Client: What surface of the target, a DUF3850 domain-containing protein, does this minibinder cover? Here are the sequences.

Target: MKFNCDLEKGDVIIFTYTNYKGRTLVRKAIIEGFFFGANEYHPEYQVFIKGYDLDKMSERTYAVKDIEEVKVVRKISKM

Starting binder: DAQGMLDHAEALLDSGDPRLAGEIVYILAVIEEYMYPYLSDGQKRMFARLSARLDARLREIMAPHKERKRRREARGEPDESLRNND

This is the structural model for those sequences.
């Protein structure tokens, strides 16, 4: 999936995500930010989305390269 | 049908359970993308009301999270978002 320049902090997104174990699920999250970095499960430097996951009720970090489809379904301007 | 989906979203909002917000997001997204041109005027008004309620619910869910982050940042504490499902 290409990185979409239309994604902004406060956007509510629905997206298909494949985690580090290879499991693919549809996720719903509120975008909190973007960063370039690496972590334990994604050791190569790359772009990540930090978002509040509405199913997990917690903040999560998603590797942009592992998002297959993304749709902005709401824009919450004061988030 | 559209009315059934609107009624379901309303019932989930009425429950007050914050764990259901993601499902409401999905329901309203499907209505807006695939059904909106076919909604009656009354259904469009209902959709707008439910959308406003969902926005308010999402702000309520996020407020405690933002407050905790603000307090951590004010104290200079590291960001420790370590949940690993990703």
């Amino acid at each position: 999936m290409k990185f979409n320049c239309d994604l902004e902090k406060g956007d509510v997104i629905i997206f298909t995500y494949t985690n580090y174990k290879g499991r693919t699920l549809v996720r719903k999250a509120i975008i909190e930010g973007f960063f370039f970095g690496a972590n334990e499960y994604h050791p190569e430097y790359q772009v990540f989305i930090k978002g509040y996951d509405l199913d997990k009720m917690s903040e999560r970090t998603y590797a942009v390269k592992d998002i297959e489809e993304v749709k902005v379904v709401r824009k919450i301007s004061k988030m | 049908d559209a009315q059934g989906m609107l009624d379901h979203a309303e019932a989930l909002l009425d429950s007050g359970d914050p764990r259901l917000a993601g499902e409401i997001v999905y329901i309203l997204a499907v209505i807006e993308e695939y059904m909106y041109p076919y909604l009656s005027d009354g259904q469009k008004r209902m959709f707008a009301r439910l959308s406003a309620r969902l926005d308010a619910r999402l702000r309520e869910i996020m407020a405690p999270h933002k407050e905790r982050k603000r307090r951590r940042e004010a104290r200079g504490e590291p960001d420790e978002s370590l949940r690993n499902n990703d």

Consultant: It covers mostly strands, where hydrophobic side chains lie among charged ones. Binder helix 2 sits over target V12, I14 and V73, helix 3 crosses target I30, Y52 and I76, and the binder's tail reaches target Y17 and R27. All structures and outcomes here are computed, not measured.

Client: The first trial is N84F, in the tail. How does it compare with the start?

Consultant: Affinity is expected to stay about the same, so the start remains the running best. The asparagine only grazes target R60, and the ring adds just a brush with target T61. Binder K69 gains a salt bridge, while binder D86 loses one.

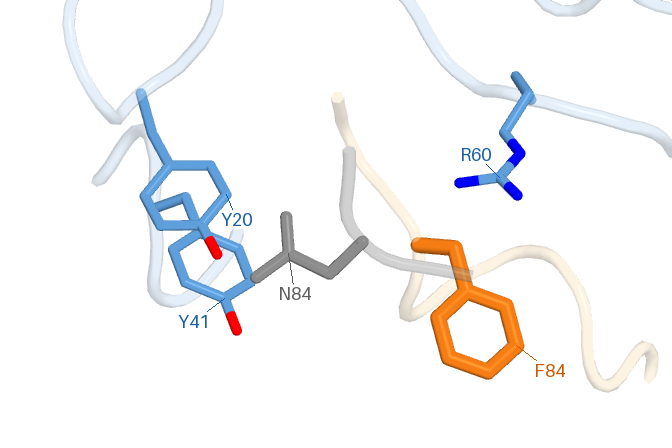
N84F near target Y20, Y41 and R60, with the old side chain gray, the new one orange and target residues blue. Only one of the repeated predictions is pictured each time, with dashes for its possible hydrogen bonds; the discussion ignores those that don't recur across predictions.

Client: What about L54F, in binder helix 3?

Consultant: It is about level by the score and is not kept. Both side chains rest against target R74. Binder V25 trades target V12 and I14 for K28, suggesting that the ring is accommodated with some rearrangement.

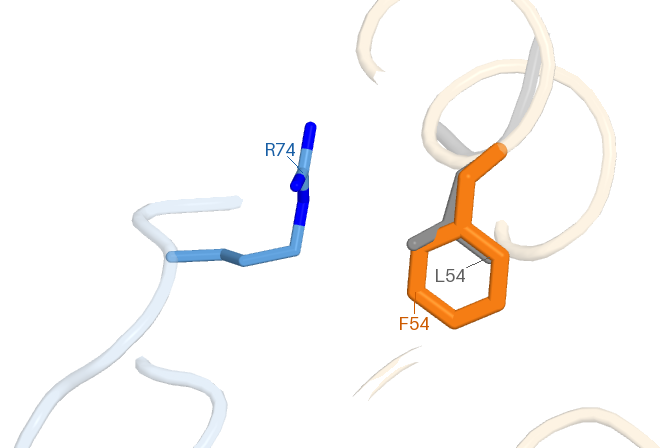
L54F beside target R74.

Client: And H65N/N85E, in helix 3 and the tail?

Consultant: That design is predicted to bind more weakly. The asparagine preserves the histidine's hydrogen bond to target E32 and adds one to target E59. Residue 85 stays loosely engaged, but binder D86 leaves target Y17 and Y20. That loss may matter, though neither mutation can be singled out.

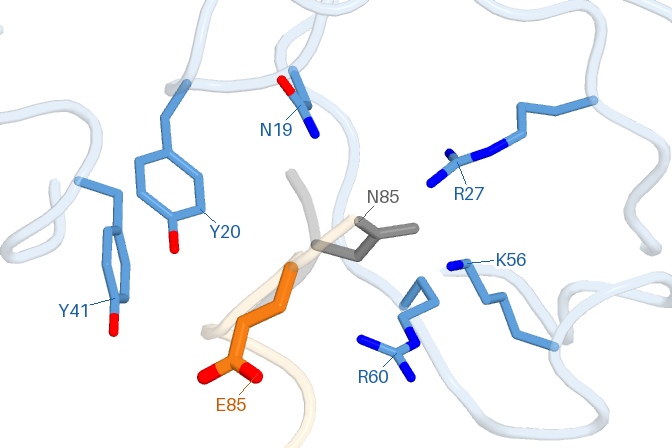
N85E with target N19, Y20, R27 and R60.

Client: How does Y26F/E33D fare, in helix 2?

Consultant: It is about as likely to bind, by the model, and the start stays. Phenylalanine lies against target I14 as tyrosine does, and the shorter acid still forms a salt bridge with target K71. Both mutations conserve the local chemistry.

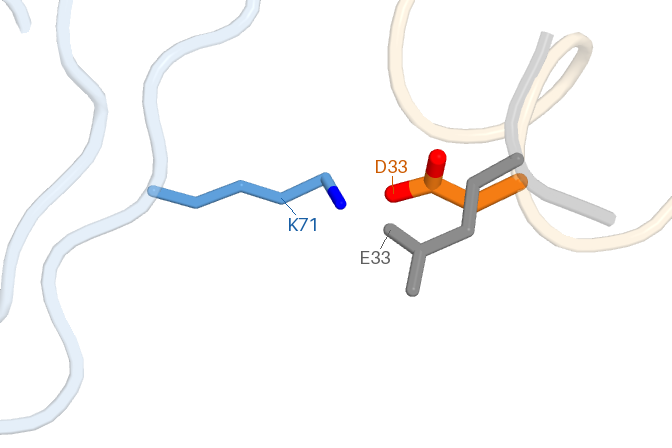
E33D beside target K71.

Client: What happens with V25E/D79Y, in helix 2 and the tail?

Consultant: It is far inferior by the score, and the model cannot place the binder with confidence. In the running best, binder V25 nestles against target V12 and I14, while binder D79 pairs with target K50. Burying a charge on a hydrophobic patch is a plausible cause, but removing that salt bridge could contribute.

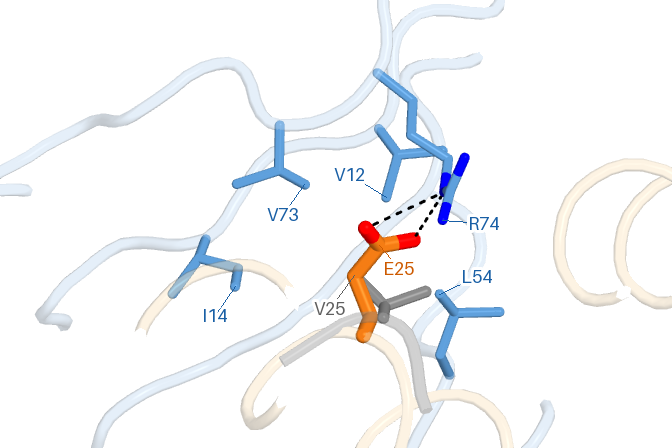
V25E with target V12, I14 and V73.

Client: What does Y26E do?

Consultant: It is expected to enhance affinity and becomes the running best. The tyrosine leans on target I14, whereas glutamate forms a salt bridge with target K28. This position apparently borders the hydrophobic patch, where pairing with a lysine is worth more than aromatic packing.

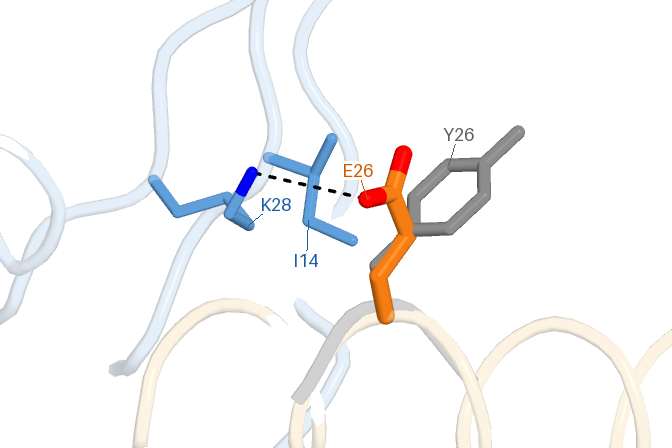
Y26E with target I14 and K28.

Client: On that background, how is R59E/L82E, in helix 3 and the tail?

Consultant: Predicted binding is essentially unchanged, so neither is kept. The arginine touches target I76 and hydrogen-bonds to the backbone of target S77; glutamate lies against target K78 instead. Binder residue 82 has little to lose, going from a glancing contact with target T61 to nothing lasting.

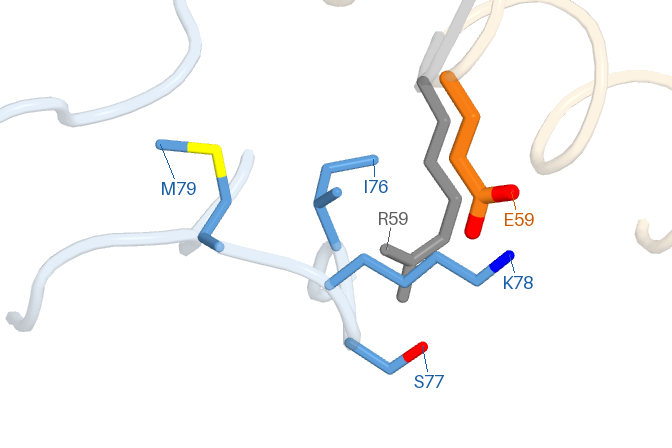
R59E with target I76, S77 and K78.

Client: And E26L, in helix 2?

Consultant: This is less likely to bind, by the model, so glutamate stays. The salt bridge to target K28 disappears, and leucine hardly reaches target I14. It seems to offer neither the acid's charge pairing nor an aromatic ring's packing.

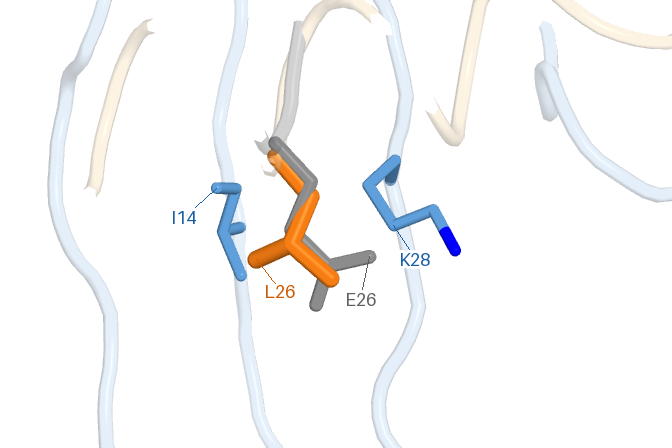
E26L with target I14 and K28.

Client: What does R59E do by itself?

Consultant: It ties by the score and is set aside. Again, contacts with target I76 and S77 give way to one with target K78. Even a charge reversal appears acceptable here.

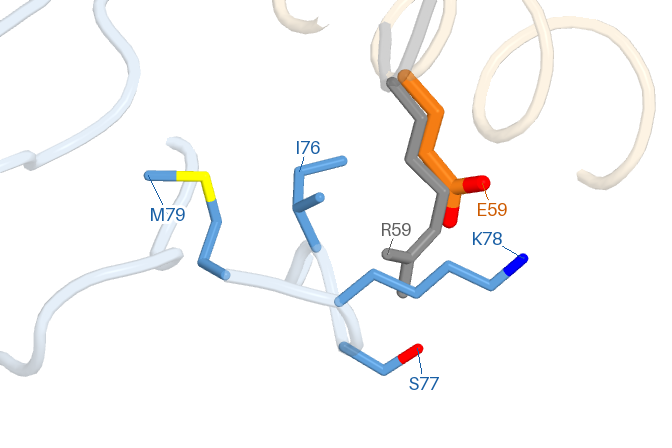
R59E near target I76, S77, K78 and M79.

Client: How about P64A/E67V, both in helix 3?

Consultant: The pair is predicted to bind more tightly and joins Y26E in the running best. Neither position makes a stable target contact, before or after, but binder H65, between them, gains a hydrogen bond to target E59. Proline disrupts helical hydrogen bonding, so alanine may let this stretch settle better. That is an inference, and the two mutations' contributions cannot be separated.

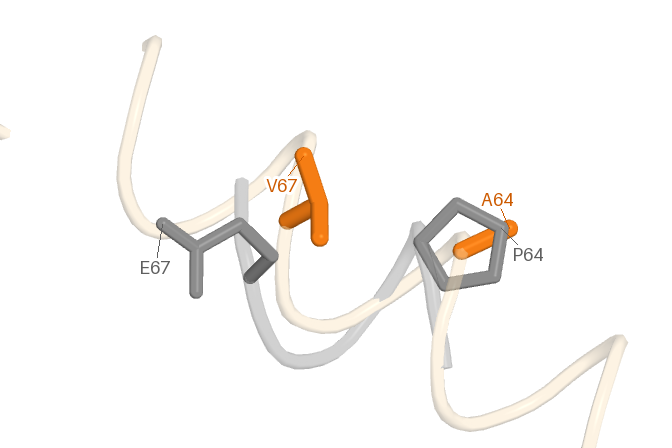
P64A/E67V, with no target residue near enough to draw.

Client: What comes of S51F/R68M, in the same helix?

Consultant: It is expected to reduce affinity. The backbone hydrogen bond from binder S51 to target R74 gives way to ring packing on target V73 and R74, and residue 68 loses its faint contact with target Y52. Binder L54, L58 and R59 each lose a contact too. The ring may displace the helix, although R68M is not ruled out.

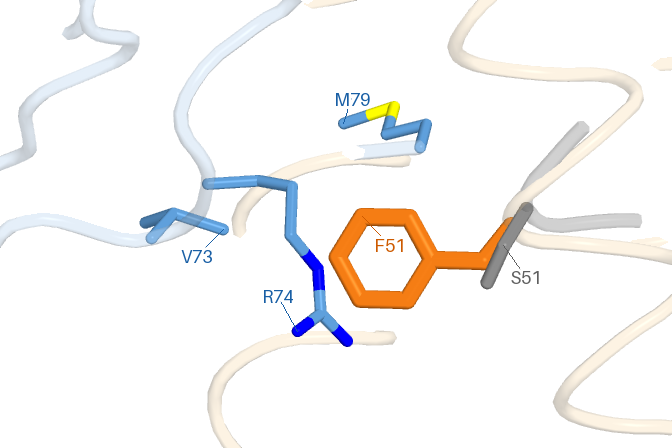
S51F with target V73, R74 and M79.

Client: And D55Y/N85F, in helix 3 and the tail?

Consultant: That is inferior by the score. Tyrosine gives up the aspartate's salt bridge with target R74 and reaches target I76 and M79, while binder S51 and L54 also let go of that arginine. Phenylalanine abandons the asparagine's hydrogen bonds to target Y41 and R60 for packing around target F35 and F48. The new packing seemingly fails to repay the polar losses, though either mutation could be responsible.

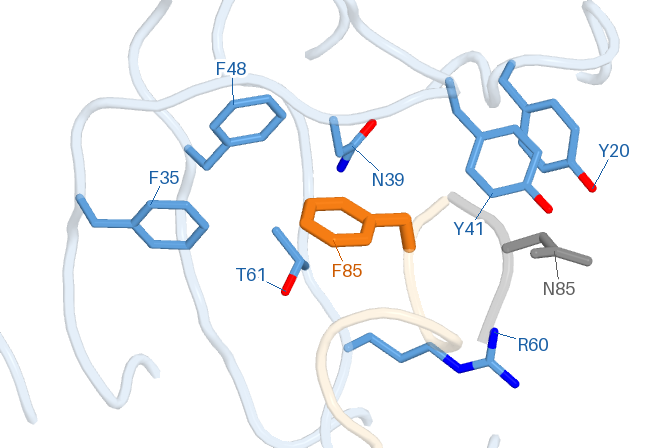
N85F with target F35, Y41, F48 and R60.

Client: How does D86E do, at the tip of the tail?

Consultant: It is no more or less likely to bind, by the model, so aspartate stays. Both acids form salt bridges with target R27 and R60 and lie against target Y17 and Y62. The glutamate's extra backbone hydrogen bonds bring no evident benefit.

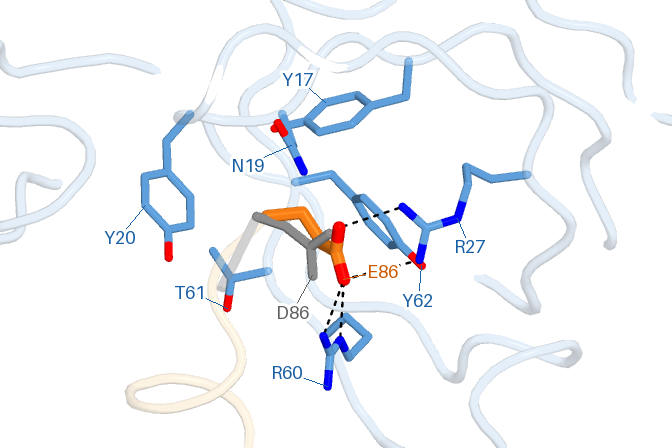
D86E with target Y17, R27, R60 and Y62.

Client: What about R59E, now that P64A/E67V is in place?

Consultant: Expected affinity holds steady, and the mutation is not adopted. The same exchange of target I76 and S77 for K78 occurs, apparently unaffected by the changes further along the helix.

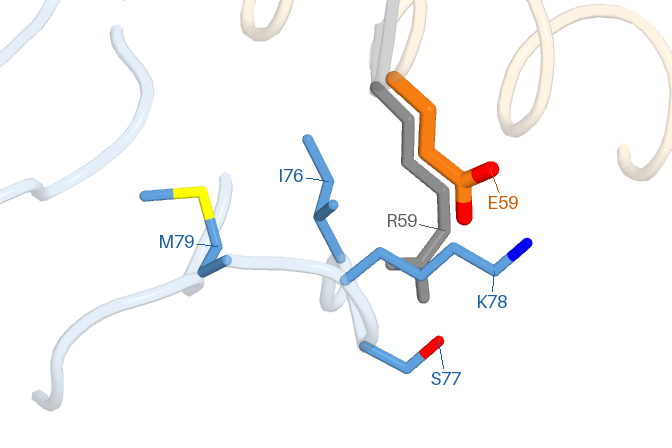
R59E alongside target I76, S77 and K78.

Client: And R59A?

Consultant: It is comparable by the score, leaving the running best as it is. Alanine loses the arginine's contacts with target I76 and S77 and makes no persistent ones of its own. This suggests that the side chain contributes little, despite sitting at the interface.

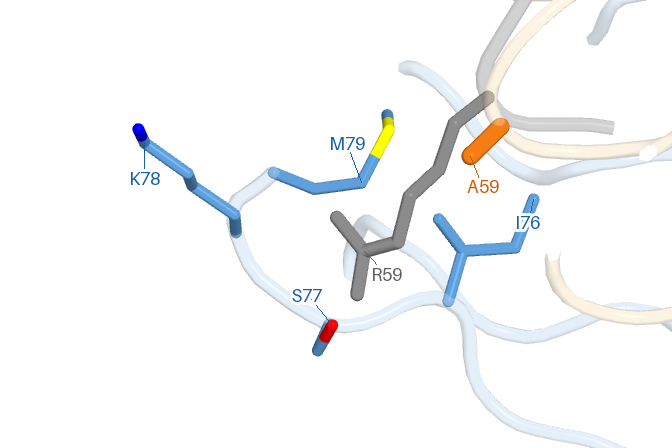
R59A with target I76, S77 and K78.

Client: What does N85Q change in the tail?

Consultant: It is predicted to bind about as tightly and is not kept. Glutamine still rests on target Y20 and Y41 but lacks the hydrogen bonds to target Y41 and R60. Those bonds therefore look dispensable, weakening them as an explanation for D55Y/N85F.

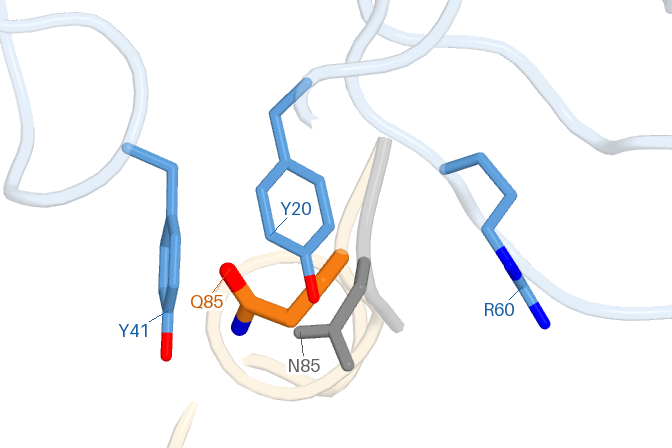
N85Q with target Y20, Y41 and R60.

Client: How does L54W fare, in binder helix 3?

Consultant: The model makes it less likely to bind. Leucine sits firmly against target R74, whereas tryptophan only skims it and the target's own L54. Binder S51 loses its hydrogen bond to target R74, and binder V25 slips off target V12. Since phenylalanine is tolerated, the larger ring system probably exceeds the available room.

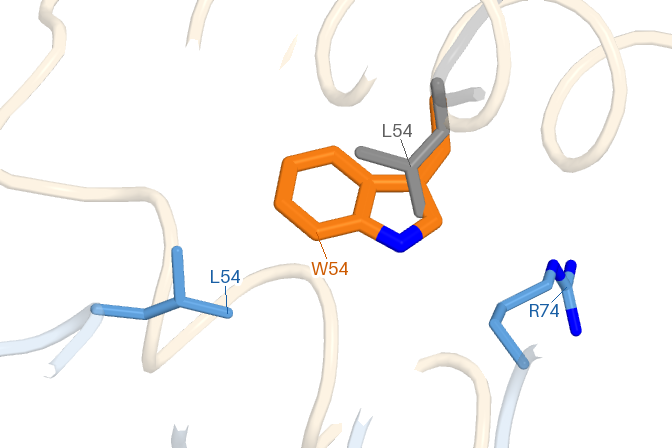
Binder L54W with target L54 and R74.

Client: And A29W/D86V, in helix 2 and the tail?

Consultant: Weaker binding is predicted. Tryptophan extends the alanine's contact with target V73 to target I14 and K71. Valine, however, loses the aspartate's salt bridges to target R27 and R60 and scarcely meets that site. Losing the acid is a plausible cause, but crowding by tryptophan remains possible.

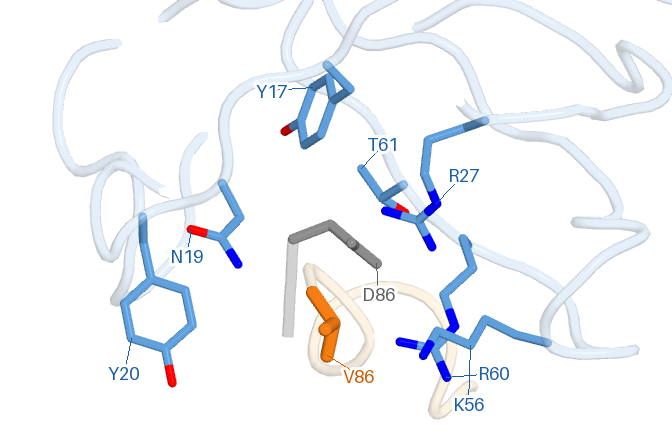
D86V with target Y17, R27 and R60.

Client: What about E23R, in helix 2?

Consultant: It is expected to leave affinity much the same and is not kept. Either side chain only brushes target K28, probably too loosely for its charge to matter.

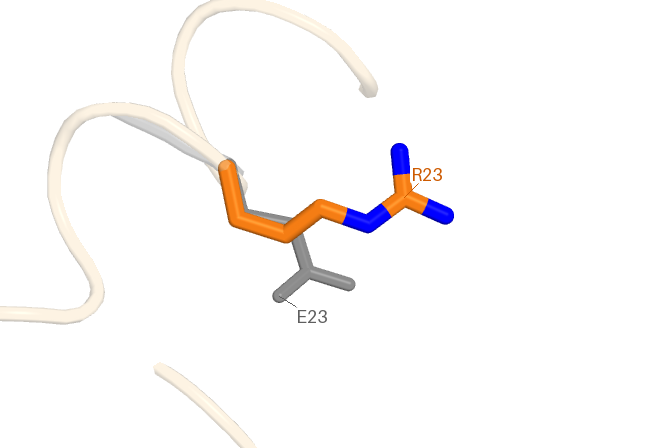
E23R, with no target residue close enough to show.

Client: Which design is best overall?

Consultant: The one carrying Y26E/P64A/E67V. It is far superior to the start by the score, and its interface is predicted with confidence.

Its sequence is: DAQGMLDHAEALLDSGDPRLAGEIVEILAVIEEYMYPYLSDGQKRMFARLSARLDARLREIMAAHKVRKRRREARGEPDESLRNND

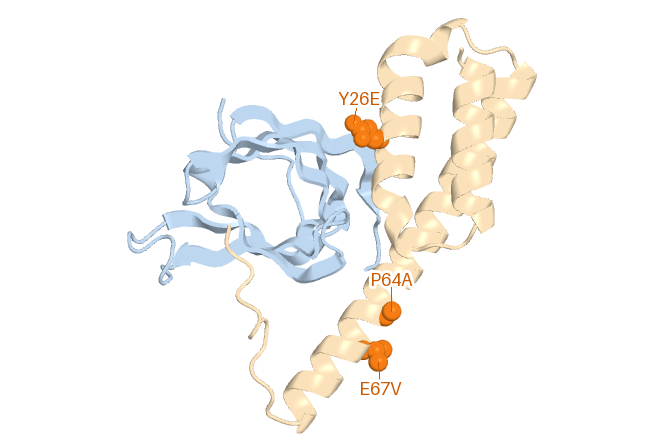
The final complex, with the target pale blue, the binder pale orange and side chains that differ from the start as orange spheres.

Client: So what does this target want from a binder?

Consultant: The predictions favor a hydrophobic core with charge partners around it. Binder V25 and A29 cover target V12, I14 and V73, while binder L58, I61 and M62 cover the patch around target I30, Y52 and I76. Those last three binder positions are unmutated, so their role rests on contacts alone.

At the rim, the clearest preference is glutamate at binder 26, facing target K28. The favored design also has acids at binder 33 for target K71, at 55 for target R74, and at 86 for target R27 and R60. Binder H65 hydrogen-bonds to target E32 and E59, with A64 and V67 nearby, possibly supporting the helix. Binder 23, 59 and 84 appear permissive.

The predictions argue against leucine at binder 26 and tryptophan at binder 54. With less certainty, because the evidence comes from paired mutations, they also discourage a charge at binder 25, bulky rings at 51 and 55, and losing the acid at 86.